Researcher: The target, an HTH arsR-type domain-containing protein, is: MIENIIDSKVKMKIAKVFVRDGGDMHVSEVARVAKISKSRASECLREMADKGLLESRVVGRNTVYSLSSTSLSRNVMAALKQDENLLDEISKAFVNEIKKLKSKPVSVALFGSASEELKIGSDVDFFVVGGWKEKFYEVAAGLTQKLGVRISVLVMGKDELIRKTREGEEFVINILANHNLLYGKKLEELIW
The starting minibinder is: QEPDLDEFLRIAERLARAVENEAQFEEIVEAIVSRFAKKAGLSSADVEYLARRLEKLFEAKFR
Where does it sit?

Modeller: Binder helix 1 lies against target R166, I173 and L176, the following loop meets target A177 and N178, and helix 2 runs past target H179 and E188. Both helices touch target W192. All structures and binding effects here are a model's predictions, presumably reasonable but unmeasured.

Researcher: What does the first step, Q24->S/A31->N in binder helix 2, do?

Modeller: Predicted binding is weaker. Binder Q24 hydrogen-bonds to target H179's backbone, and binder A31 touches target E188. Serine may be too short for that bond, but the variant cannot be placed reliably, so its contacts are unknown.

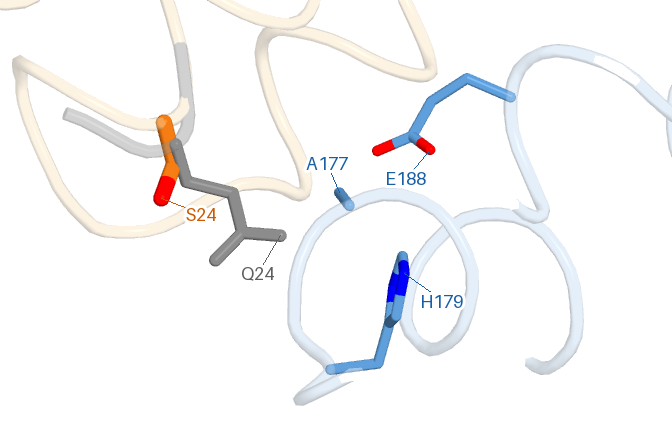
Q24->S overlaid on the starting pose near target A177, H179 and E188, with old side chains gray, new ones orange and target residues blue. Only one of the repeated predictions is pictured each time, with dashes for its possible hydrogen bonds; only those that persist from model to model count as bonds in the text.

Researcher: And A31->N/I32->M/R63->H?

Modeller: The modelled interface improves, making this the incumbent. Binder N31 adds a hydrogen bond to target E188 and touches target K186. Binder M32 keeps isoleucine's contact with target W192 and also reaches E188, while the binder's terminal H63 only grazes the target. Fuller packing along helix 2 probably helps.

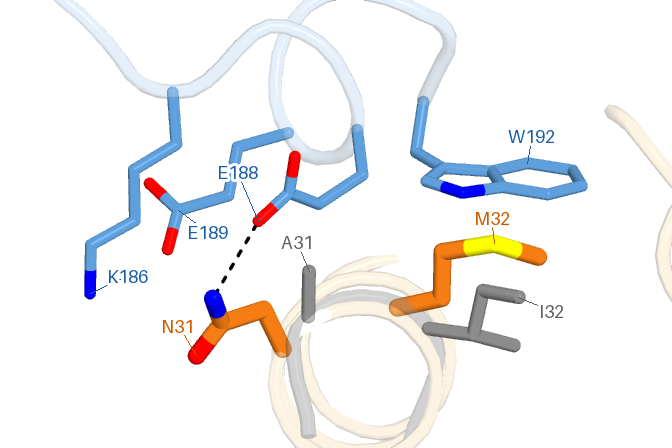
A31->N/I32->M beside target K186, E188 and W192.

Researcher: Next, Q24->T/I28->R in helix 2?

Modeller: Predicted binding is essentially unchanged, so the incumbent stays. Binder T24 loses the bond to target H179. Binder R28, replacing an isoleucine against target A177 and E188, hydrogen-bonds to H179 and A177's backbone. Loss and gain may cancel.

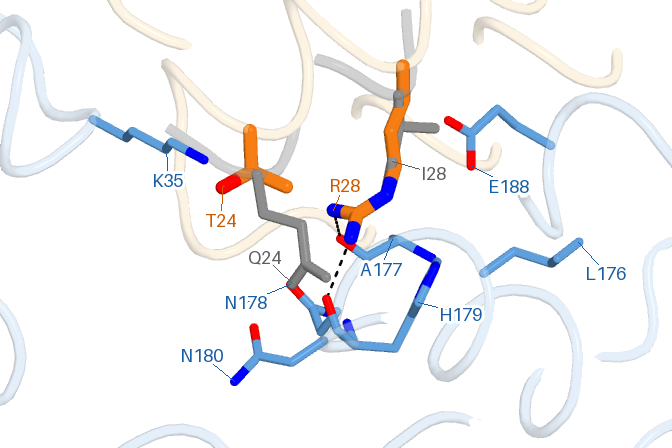
Q24->T/I28->R near target A177, H179 and E188.

Researcher: What about E22->M/F36->Y in that helix?

Modeller: It is a much poorer predicted binder. Binder 22 loses faint contacts with target K13 and K35, and binder Y36 meets target W192 as phenylalanine does. The added hydroxyl may be awkward to bury, but the contacts don't explain so large a drop.

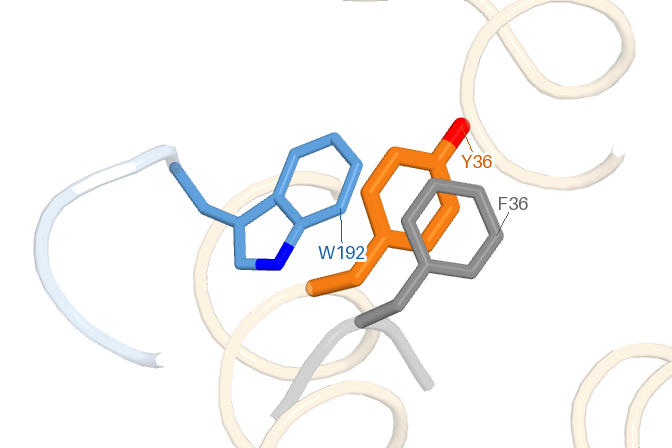
F36->Y against target W192.

Researcher: R14->Q/E22->F/Q24->L, across both helices?

Modeller: The modelled interface deteriorates sharply, and the pose moves. Binder Q14 keeps target I173 but loses G168, and binder F22 merely brushes target K35. Binder L24 has no polar side chain to bond with target H179. Any of these could contribute.

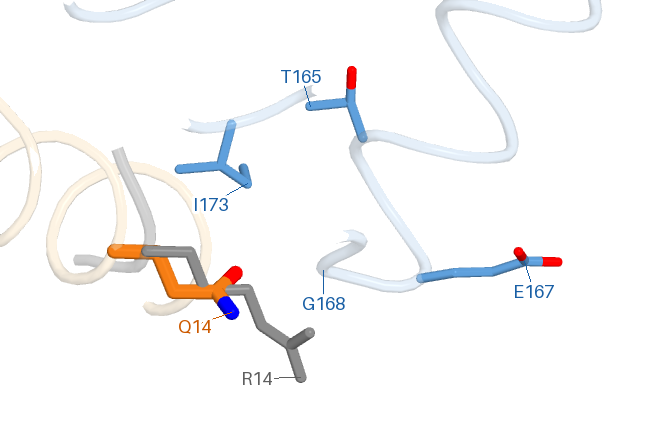
R14->Q near target G168 and I173.

Researcher: How about V19->A/E20->K in the connecting loop?

Modeller: This is predicted to strengthen binding and becomes the incumbent. Binder E20 pairs with target K9 but sits near the similarly charged target E116. Lysine instead forms a salt bridge with E116, keeping the backbone bond to target N178. Binder A19 touches target A177 more lightly than valine. The charge reversal is a likely cause, though it isn't tested alone.

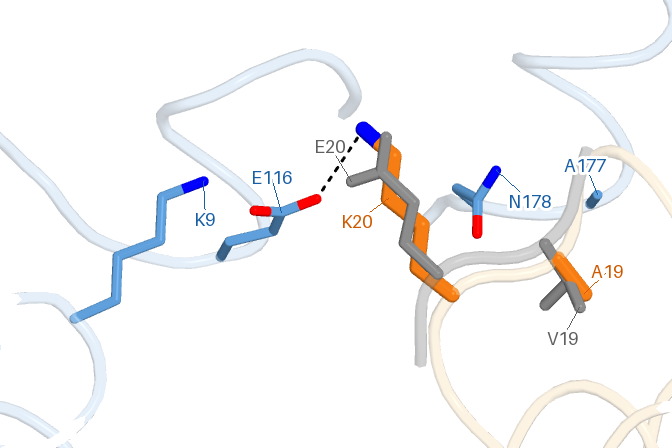
V19->A/E20->K among target K9, E116, A177 and N178.

Researcher: Then K20->R/M32->K?

Modeller: Predicted binding weakens. Binder R20 still pairs with target E116, but approaches the positive target K13. Binder K32 gains a salt bridge to target E188, yet the pose changes, and binder A18, residue 20 and Q24 lose their bonds to target N178 and H179. The new charge pair apparently cannot compensate.

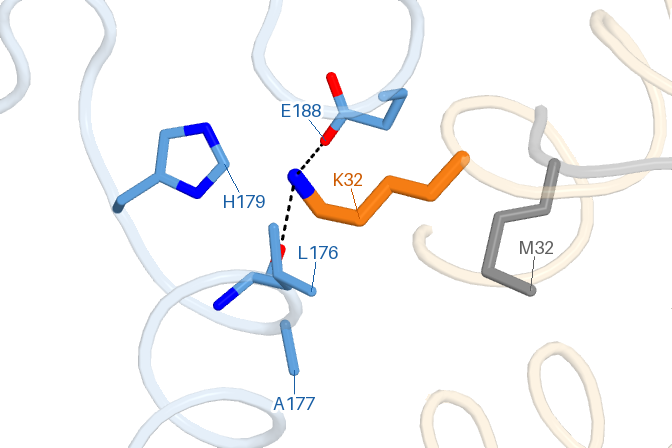
M32->K near target L176, A177 and E188.

Researcher: L15->N/A19->F, in helix 1 and the loop?

Modeller: Predicted binding is far weaker, and the model finds no dependable placement. In the incumbent, binder L15 nestles against target I173, L176 and A177. Polar asparagine probably suits that greasy patch poorly, and phenylalanine may crowd the loop.

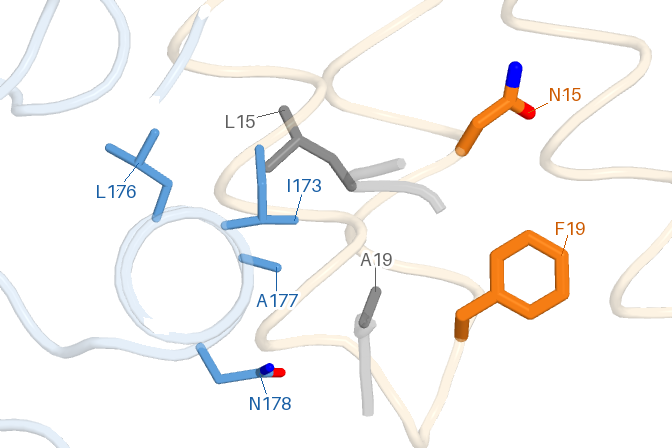
L15->N/A19->F overlaid on the incumbent's pose, by target I173, L176, A177 and N178.

Researcher: What does K20->E/K39->Q do?

Modeller: The modelled interface deteriorates. Binder E20 puts a negative charge back beside target E116, forfeiting the salt bridge, which fits a preference for lysine there. However, binder 39 in helix 2 also loses contact with target W192.

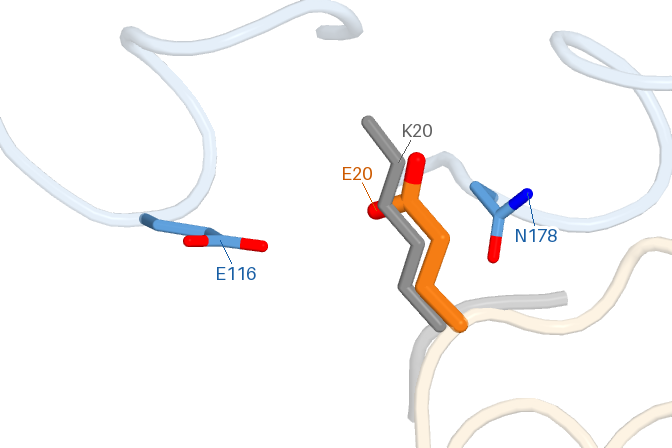
K20->E beside target E116 and N178.

Researcher: And R35->G/K39->H in helix 2?

Modeller: This is a better predicted binder and the new incumbent. Binder R35 rests against target E189 and W192, whereas glycine hardly reaches them. Binder H39 keeps the W192 contact, and binder N31 switches its hydrogen bond from target E188 to K186. Glycine usually destabilizes helices, but removing bulk here may let this one settle closer.

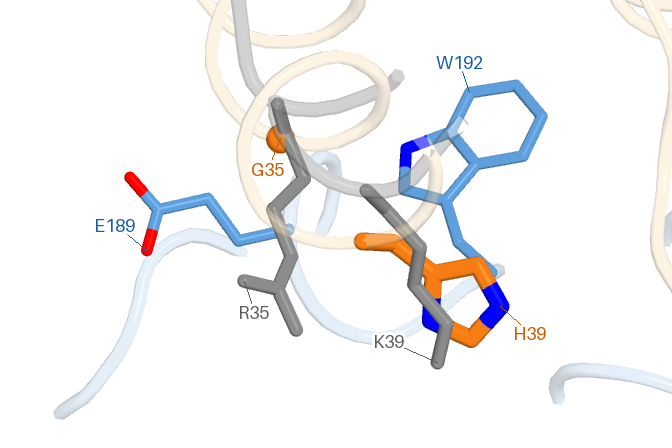
R35->G/K39->H near target E189 and W192.

Researcher: Q1->V/F36->W?

Modeller: It is predicted to weaken binding greatly. The binder's first residue loses its backbone bond to target R166. Binder W36 still meets target W192, but binder A18 and K20 lose their backbone bonds to target N178. The larger ring may pry the binder out of position.

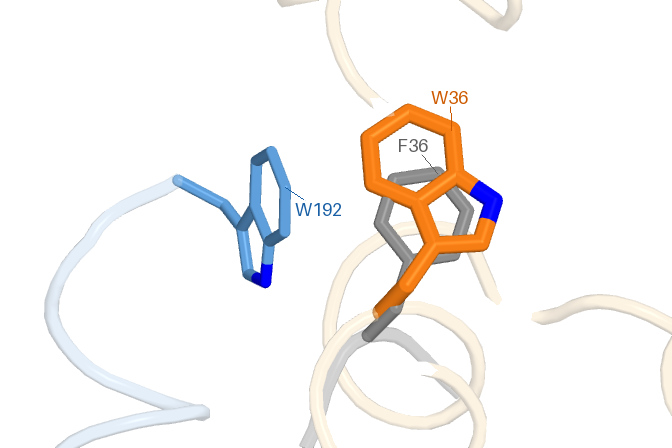
F36->W against target W192.

Researcher: Next, A23->Q/Q24->S/K38->R in helix 2?

Modeller: Predicted binding falls steeply. Binder Q23 gains contact with target K35, and binder R38 preserves lysine's salt bridge to target E189. The likeliest cost is binder S24, which loses glutamine's hydrogen bonds to target H179 and N180.

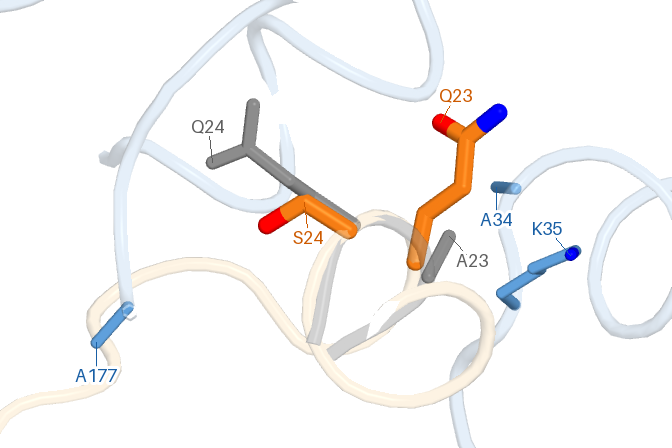
A23->Q/Q24->S near target A34, K35 and A177.

Researcher: What about P3->Q/A19->L, both in loops?

Modeller: The result is a poorer predicted binder. Binder P3 touches target R166 and W192, while glutamine holds neither. Binder L19 leans more firmly on target A177, but binder Q1 loses its bond to R166 and binder M32 leaves W192. The losses seem to outweigh the gains.

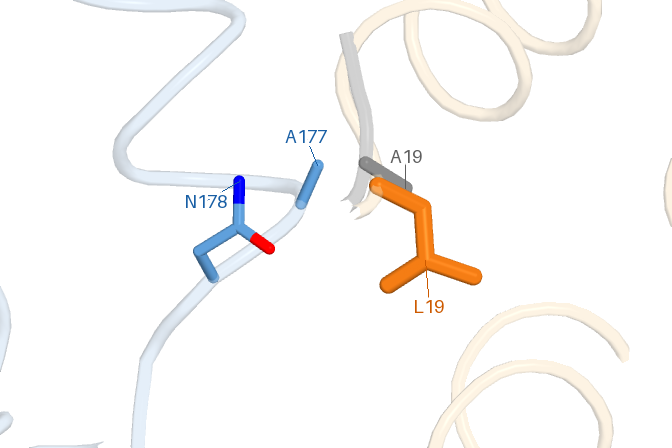
A19->L beside target A177 and N178.

Researcher: And A19->V/G35->V?

Modeller: The modelled interface deteriorates badly. Both valines add contact, binder 19 with target A177 and binder 35 with target E189 and W192. But binder F36 parts from W192, suggesting that the added bulk displaces a more useful contact.

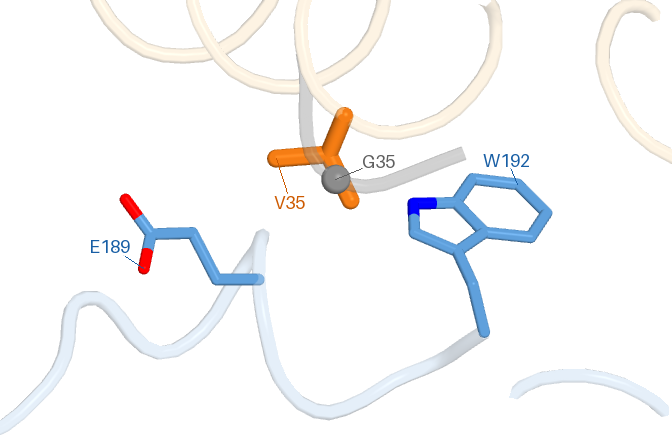
G35->V near target E189 and W192.

Researcher: R10->W/R14->L/K38->R, across both helices?

Modeller: Predicted binding is weaker. Binder W10 newly reaches target G168, and binder R38 still pairs with target E189. Binder L14 keeps target I173 but loses G168 and arginine's hydrogen bond to target R166's backbone, which may be the main cost.

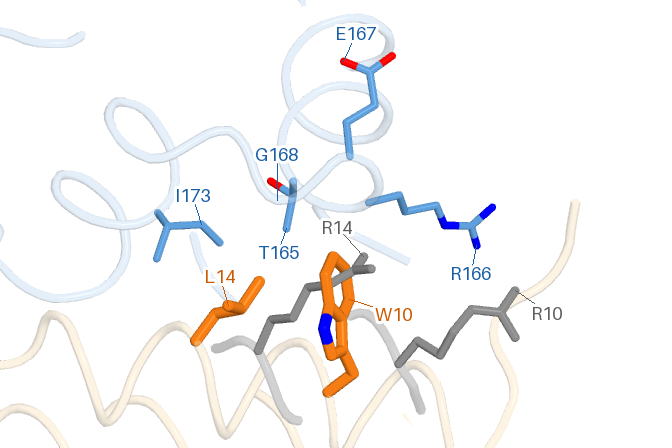
R10->W/R14->L near target R166, G168 and I173.

Researcher: What happens with F8->I/Q24->P?

Modeller: The edits are predicted to weaken binding substantially. Binder I8 in helix 1 still touches target W192, though without an aromatic ring. Binder P24 loses the bonds to target H179 and N180, and proline may also distort helix 2.

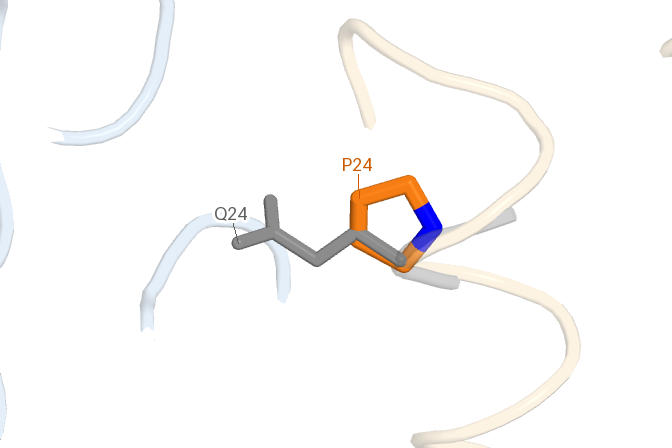
Q24->P, with no target residue close enough to draw.

Researcher: Which design is best overall?

Modeller: The incumbent carrying V19->A/E20->K/A31->N/I32->M/R35->G/K39->H/R63->H. It is a far better predicted binder than the start, with a confidently modelled interface.
Its sequence is: QEPDLDEFLRIAERLARAAKNEAQFEEIVENMVSGFAKHAGLSSADVEYLARRLEKLFEAKFH

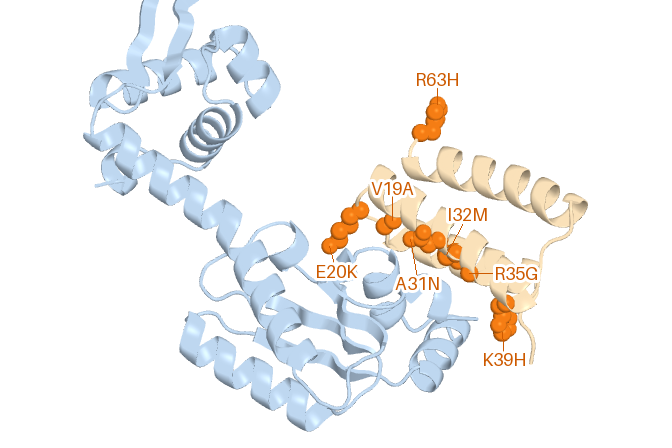
The final complex, with the target pale blue, the binder pale orange and side chains that differ from the start as orange spheres.

Researcher: What does this target want from a binder?

Modeller: The edits come in groups, so single-position preferences are inferences. The predictions favor hydrophobic binder L15 against target I173, L176 and A177, and binder P3, F8, I11, M32, F36 and H39 around target W192.

They also favor well-placed polar partners: binder K20 for target E116, K38 for target E189, N31 for target K186 and E188, R14 for target R166's backbone, and Q24 for target H179 and N180, though arginine at binder 28 may partly substitute for Q24. The backbone of binder 18 and 20 should stay bonded to target N178.

Small side chains are favored at binder 19 and 35. The predictions argue against an acid at binder 20, a polar residue at 15, a larger ring at 36, and new contacts that displace established ones.